The target was coenzyme PQQ synthesis protein D (PqqD), from bacteria: MSKPLLNKDFVLRKVCGLNVVLPTGANVKDFGGALNLNDTGALIYEQLQAGKTVEETVSALVAAYDVTPETALADVQETIESLREAGVVA

The starting design was a helical minibinder of 82 residues: SRLIEAALRFVMLILELRKKQGPATEKELNELVDVLVDVFGVTKDDMRELIDALVEEAKKHPEMENLRNLIRVIRRRAFGEN

Predicted structure:
Amino acid sequence: MSKPLLNKDFVLRKVCGLNVVLPTGANVKDFGGALNLNDTGALIYEQLQAGKTVEETVSALVAAYDVTPETALADVQETIESLREAGVVA
Amino acid sequence: SRLIEAALRFVMLILELRKKQGPATEKELNELVDVLVDVFGVTKDDMRELIDALVEEAKKHPEMENLRNLIRVIRRRAFGEN
Repeated sequence: MSKPLLNKDFVLRKVCGLNVVLPTGANVKDFGGALNLNDTGALIYEQLQAGKTVEETVSALVAAYDVTPETALADVQETIESLREAGVVA
Repeated sequence: SRLIEAALRFVMLILELRKKQGPATEKELNELVDVLVDVFGVTKDDMRELIDALVEEAKKHPEMENLRNLIRVIRRRAFGEN
């Protein structure tokens, strides 16, 4: 299963109770918005940041939320696509 | 400055999103300041400019308690003021 690669120029931070993906380095001066992730999306981001595959990330969601693997896979794929559209994943 | 404009946009976005959950705690406001320092690289000198910008926004939005409280937290962290 593939291992999606996070763009190292972004960081996930918890700010005021929100999970936000922010640009880092020189890109902060061009800040125009943030990607706000729910807790499921934040777990997915953390797994990818740790170098986990899609399959490993699905297993983490199943363990954390008592959902079917099929449901977890859909959530993982949806989150990755949102991150890709935002330029956070290649 | 461009950095301060970006920091201001970030602050206003976060406080707007936070608004629905009621007043932010001091811990939450300090987390926001931590991001300004750690991610945006806002220095002590930048904080003076940022405070001026935030004060102007607070005049436009007198109902935003979180914005006033954030200004207080920044002043304390950067300059030791209460």

The binder's first two helices lay across a largely hydrophobic patch of the target, including Val15, Leu18, Leu22, Phe31 and Ala34. Around it were the target's Cys16–Gly17 loop and the charged Arg13, Lys29 and Asp30. All structures and binding effects described here were computed, not measured. Each round tested a replacement in the working design, meaning the best one so far.

## Round 1: p.Leu70Phe

The binder's Leu70, in helix 4, had no steady contact with the target. With phenylalanine there, the design was neither a better nor a poorer predicted binder, so leucine stayed. The ring made no lasting contact either, probably because it lay too far from the interface.

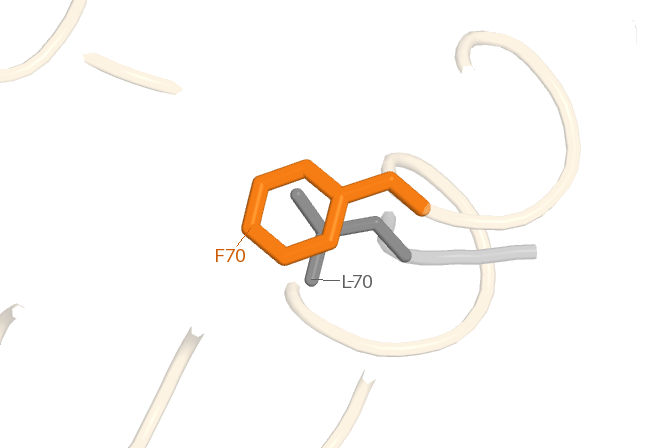
Close-up of p.Leu70Phe, with the old side chain in gray, the new one in orange, and no target residue (otherwise blue) near enough to draw. Throughout, dashed lines are the polar contacts of just the one model drawn; the text counts only contacts that most of the models share.

## Round 2: p.Asp38Glu

Asp38, in binder helix 2, formed a salt bridge with the target's Arg13. Lengthening it to glutamate left predicted binding about level, and aspartate was retained. Glu38 made the same bridge, suggesting that either acid could reach the flexible arginine.

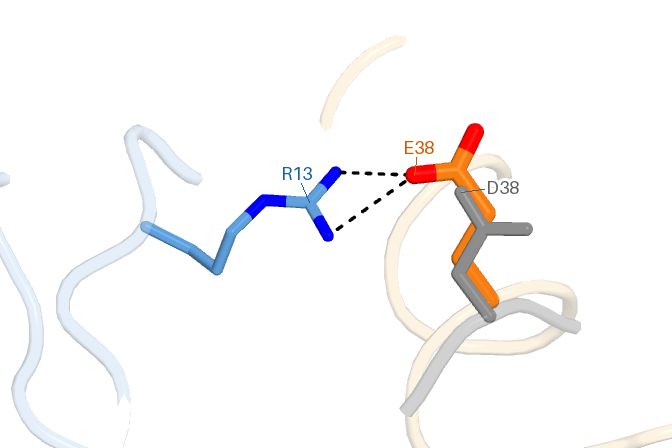
The p.Asp38Glu replacement beside the target's Arg13.

## Round 3: p.Val11Thr

Val11, in binder helix 1, made no lasting contact with the target. Threonine, similar in shape but bearing a hydroxyl, gave a better predicted binder and entered the working design.

Thr11 did not engage the target either, but contacts shifted elsewhere. The binder's Glu28 gained a backbone-to-backbone hydrogen bond with target Cys16 and rested against Gly17, while its Glu31 met target Lys14. Binder Leu3 and Leu32 lost touch with Lys29 and Cys16, respectively. The helices may have settled differently, though the contacts do not show why.

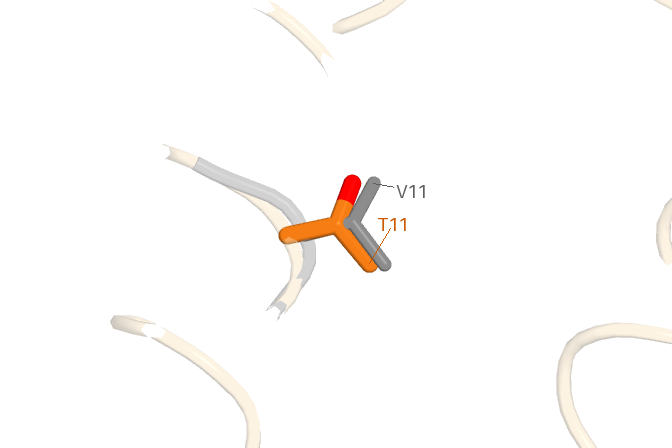
Close-up of p.Val11Thr, with no target residue near enough to draw.

## Round 4: p.Asp38Gln

This round exchanged the binder's Asp38, the salt-bridge partner of target Arg13, for neutral glutamine. The result was a poorer predicted binder and was dropped. Gln38 still hydrogen-bonded to Arg13, so the likely cost was the loss of negative charge near the arginine.

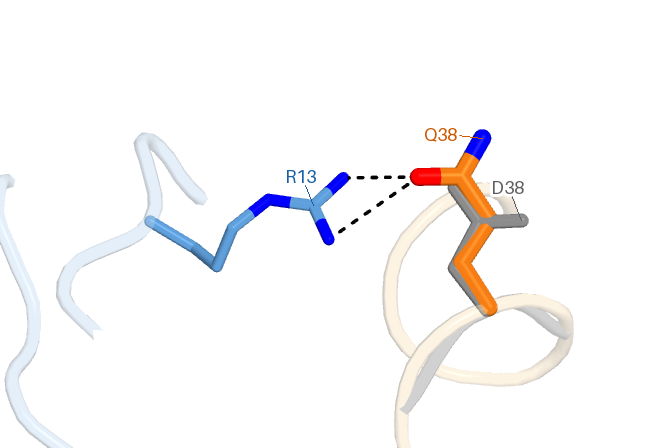
The p.Asp38Gln replacement with the target's Arg13.

## Round 5: p.Phe10Trp

Phe10, in binder helix 1, nestled among the target's Val15, Leu22 and Phe31. Tryptophan made the design a far poorer predicted binder, and phenylalanine stayed.

Trp10 touched Val15 and Leu22 but not Phe31. The binder's Arg9 also lost its hydrogen bond to the Phe31 backbone, and its Leu13 came away from the same residue. The larger ring probably fitted badly and disturbed its neighbors.

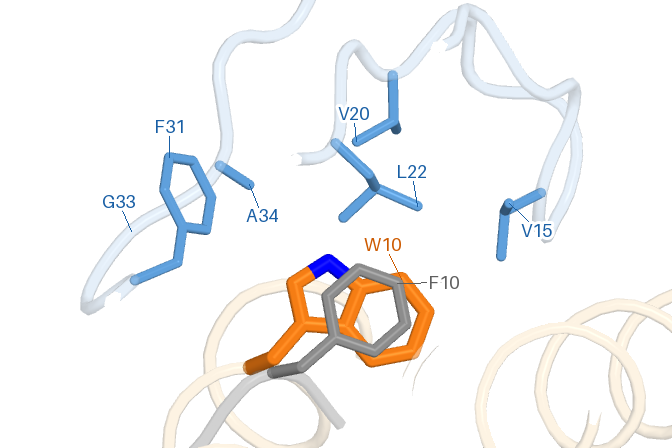
The p.Phe10Trp replacement among target residues including Val15, Leu22 and Phe31.

## Round 6: p.Leu17Trp

Further along helix 1, the binder's Leu17 touched only the target's Leu18. A better predicted binder emerged with tryptophan, which was carried forward alongside Thr11.

Trp17 kept Leu18 and spread over the target's Val20, Ala34, Leu35 and Asn36. Binder Phe10 also reached Val20, although binder Leu13 lost Gly33. The broad indole ring seems to have covered a mostly nonpolar surface that leucine was too small to span.

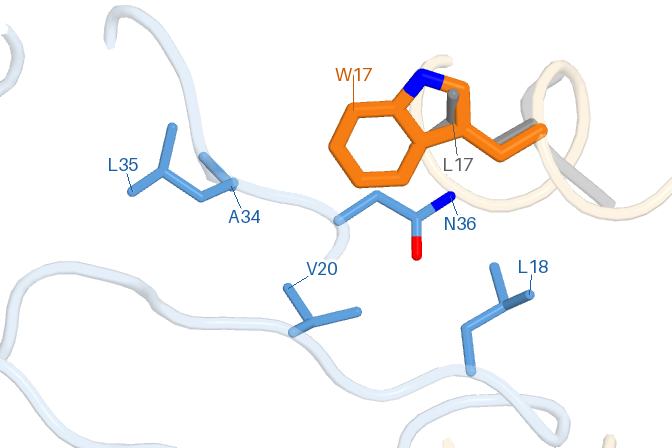
The p.Leu17Trp replacement with target Leu18, Val20, Ala34, Leu35 and Asn36.

## Round 7: p.Ile14Phe

The binder's Ile14, in helix 1, lay against target Val15, Cys16 and Val20. Changing it to phenylalanine produced a much poorer predicted binder, which was set aside.

Phe14 kept those partners and added Leu18, but its binder neighbors suffered: Phe10 lost Val15, Leu13 lost Phe31 and Trp17 lost Leu18. The ring likely crowded an already filled space.

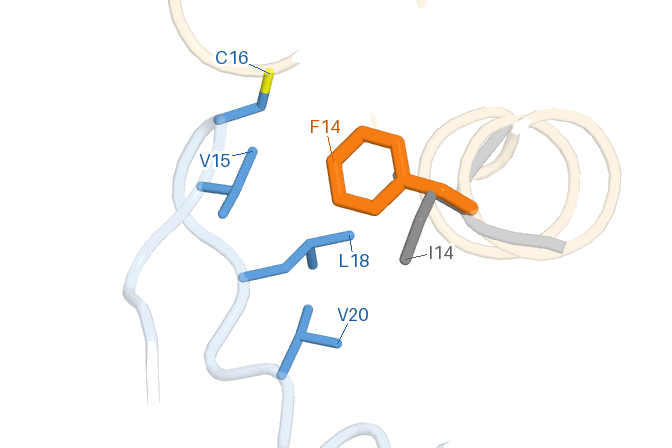
The p.Ile14Phe replacement beside target Val15, Cys16, Leu18 and Val20.

## Round 8: p.Val37Leu

Val37, in binder helix 2, had no steady partner on the target. The leucine variant was an equally good predicted binder, or nearly so, and was not adopted. Leu37 found no partner either, and binder Phe10 lost its contact with Val20 at no evident cost.

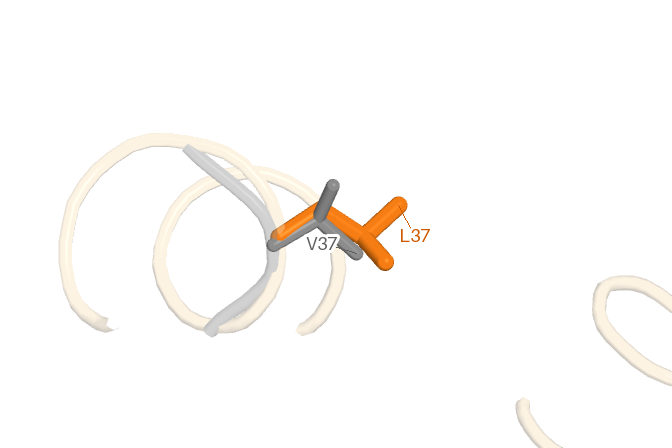
Close-up of p.Val37Leu, with no target residue within drawing range.

## Round 9: p.Asp38Glu

Glutamate was tried again in place of the binder's Asp38, which still paired with target Arg13, now in a design carrying Thr11 and Trp17. Predicted binding was essentially unchanged, and aspartate remained.

This time Glu38 held no steady contact. Taken with the glutamine result, this suggests that a nearby negative charge mattered more than a fixed salt bridge.

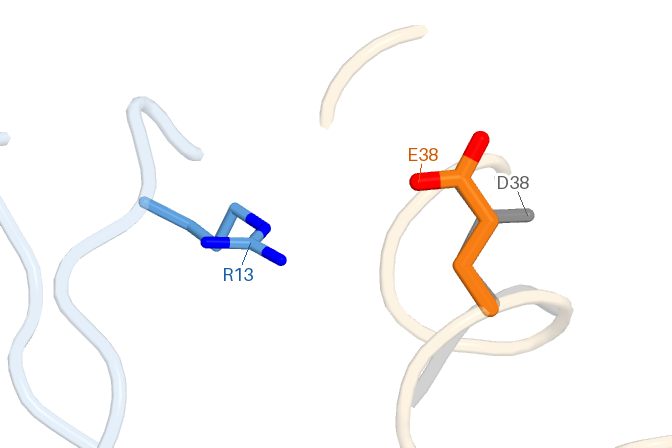
The p.Asp38Glu replacement and the target's Arg13.

## Round 10: p.Arg18Gln

Arg18, in binder helix 1, leaned on the target's Cys16 and hydrogen-bonded to its backbone. Glutamine yielded a poorer predicted binder and was not kept.

Gln18 still touched Cys16, but the hydrogen bond was gone. Binder Glu28 also lost its backbone bond to Cys16 and its contact with Gly17. Arginine's long reach may have helped hold this loop against both helices.

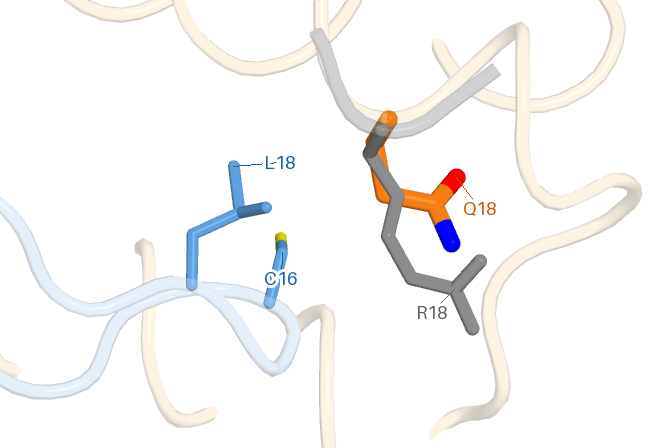
The p.Arg18Gln replacement near target Cys16 and Leu18.

## Round 11: p.Leu13Ala

The binder's Leu13, in helix 1, rested on the target's Phe31. Trimmed to alanine, it left a far poorer predicted binder, so leucine was retained.

Ala13 had no lasting target contact, and other binder residues slipped too: Phe10 from Val20, Trp17 from Leu35 and Val39 from Thr24. A lone methyl group probably left a gap in the hydrophobic center.

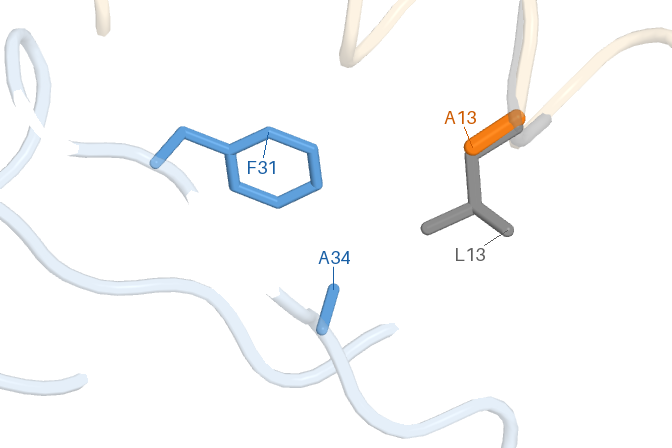
The p.Leu13Ala replacement facing target Phe31 and Ala34.

## Round 12: p.Glu31Arg

In the working design, Glu31 of binder helix 2 lay along target Lys14 and Val15 and hydrogen-bonded to the backbone of Cys16 and Gly17. Reversing its charge with arginine gave a poorer predicted binder, which was discarded.

Arg31 bonded to the Lys14 backbone instead and brought its positive charge close to target Arg13. Binder Glu28 lost its backbone bond with Cys16 as well. Repulsion and a looser hold on the loop could both have contributed.

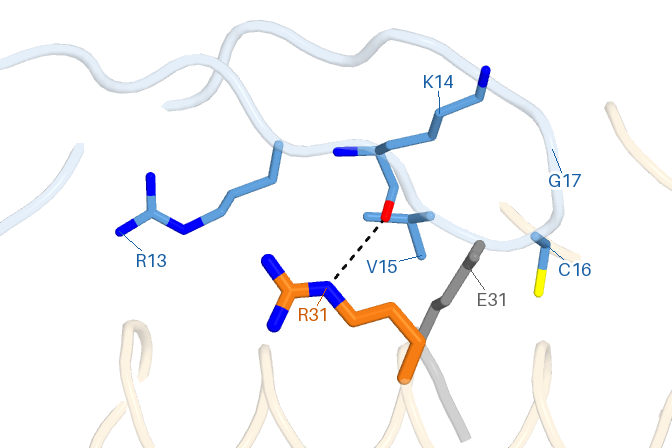
The p.Glu31Arg replacement along the target stretch from Arg13 to Gly17.

## Round 13: p.Leu13Glu

The binder's Leu13, lying against target Phe31, was next replaced with glutamate. This design was a poorer predicted binder and went no further.

Glu13 hydrogen-bonded to the backbone of target Ala34 but left Phe31, and binder Trp17 lost Val20. The new bond apparently could not make up for exchanging nonpolar packing for a charge that prefers water.

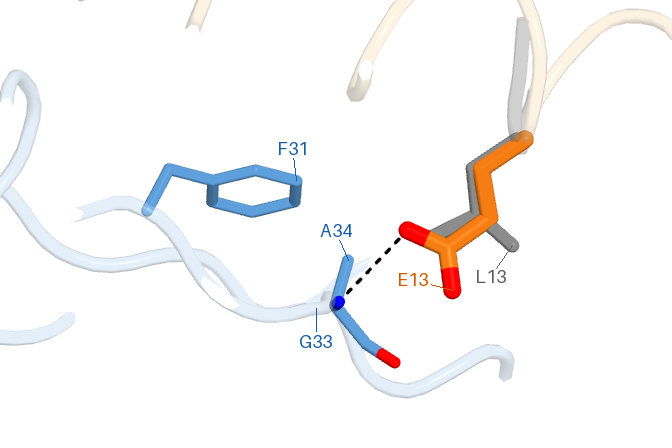
The p.Leu13Glu replacement with target Phe31, Gly33 and Ala34.

## Round 14: p.Ile14Val

Valine, one carbon smaller, took the place of the binder's Ile14, which touched target Val15, Cys16 and Val20. It made a comparable predicted binder, and isoleucine stayed. Val14 retained only the Val15 contact, so this position appeared to tolerate a little empty space much more readily than extra bulk.

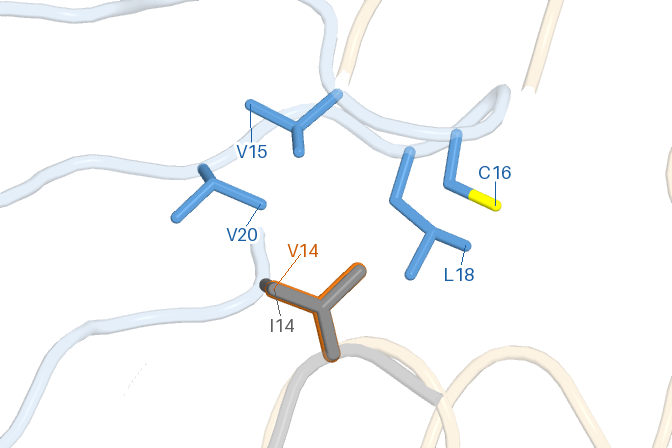
The p.Ile14Val replacement near target Val15, Cys16, Leu18 and Val20.

## Round 15: p.Phe10Met

The binder's Phe10 now contacted target Val15, Val20, Leu22 and Phe31. With methionine, predicted binding hardly moved, and the working design kept phenylalanine.

Met10 touched only Phe31, while binder Val35 took up contact with Leu22 as Val39 and Phe40 gave it up. Methionine kept the Phe31 contact that tryptophan had lost, which may explain why it was tolerated.

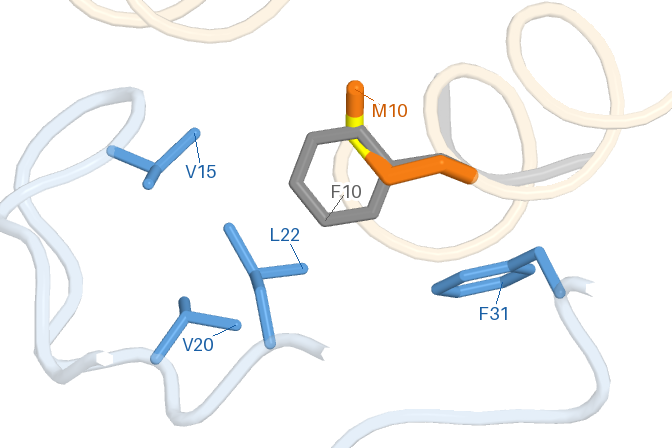
The p.Phe10Met replacement among target Val15, Val20, Leu22 and Phe31.

## Round 16: p.Glu31Asp

Aspartate shortened the binder's Glu31, which ran past target Lys14 and Val15 to bond with the Cys16–Gly17 backbone. The design became a poorer predicted binder, and the replacement was dropped.

Asp31 only grazed Lys14 and Cys16, and binder Glu28 again lost its backbone bond to the loop. The charge was the same, so the side chain was probably just too short.

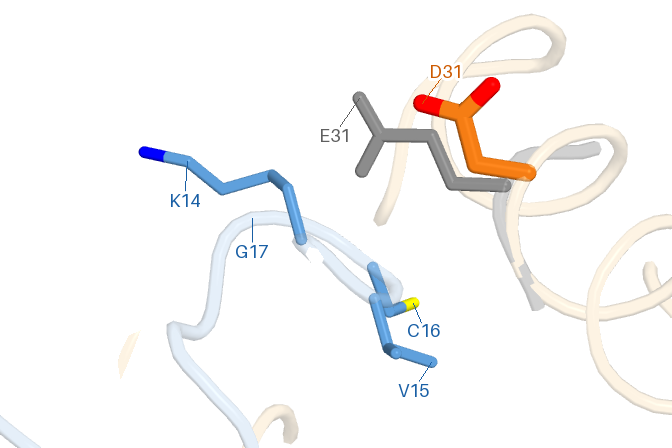
The p.Glu31Asp replacement beside target Lys14, Val15, Cys16 and Gly17.

## Round 17: p.Glu31Gln

Glutamine removed the charge but kept the length of the binder's Glu31, with its reach across target Lys14 and Val15 to the loop backbone. The variant was about as good a predicted binder, and glutamate remained.

Gln31 preserved both the packing and the hydrogen bonds to Cys16 and Gly17. Length and the ability to accept hydrogen bonds thus seemed more important here than negative charge.

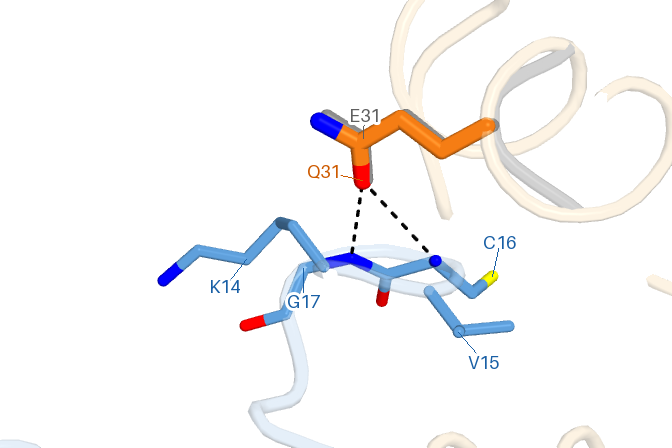
The p.Glu31Gln replacement with target Lys14, Val15, Cys16 and Gly17.

## What PqqD wants from a binder

The best design carried p.Val11Thr+p.Leu17Trp and was a far better predicted binder than the starting one, with a confidently modelled interface.

Its sequence was: SRLIEAALRFTMLILEWRKKQGPATEKELNELVDVLVDVFGVTKDDMRELIDALVEEAKKHPEMENLRNLIRVIRRRAFGEN

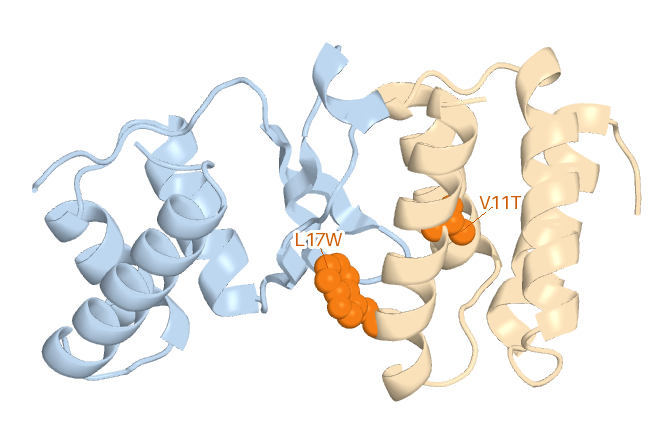
The final complex, with the target in pale blue, the binder in pale orange and the side chains that differ from the start as orange spheres.

The predictions favored a closely fitted hydrophobic face on binder helix 1. That meant phenylalanine or methionine at position 10 and leucine at 13 against target Phe31, isoleucine or valine at 14 against Val15, and tryptophan at 17 across Leu18, Val20 and Ala34 to Asn36. Threonine at 11 helped without touching the target.

Around that center, they favored holding the backbone of the target's Cys16–Gly17 loop with arginine at binder position 18 and glutamate or glutamine at 31, and placing an acid at 38 near target Arg13. The replacements at 37 and 70 made little difference.

The predictions argued against larger rings at binder positions 10 and 14, a tiny or acidic residue at 13, a shorter or positive one at 31, and glutamine at 18 or 38.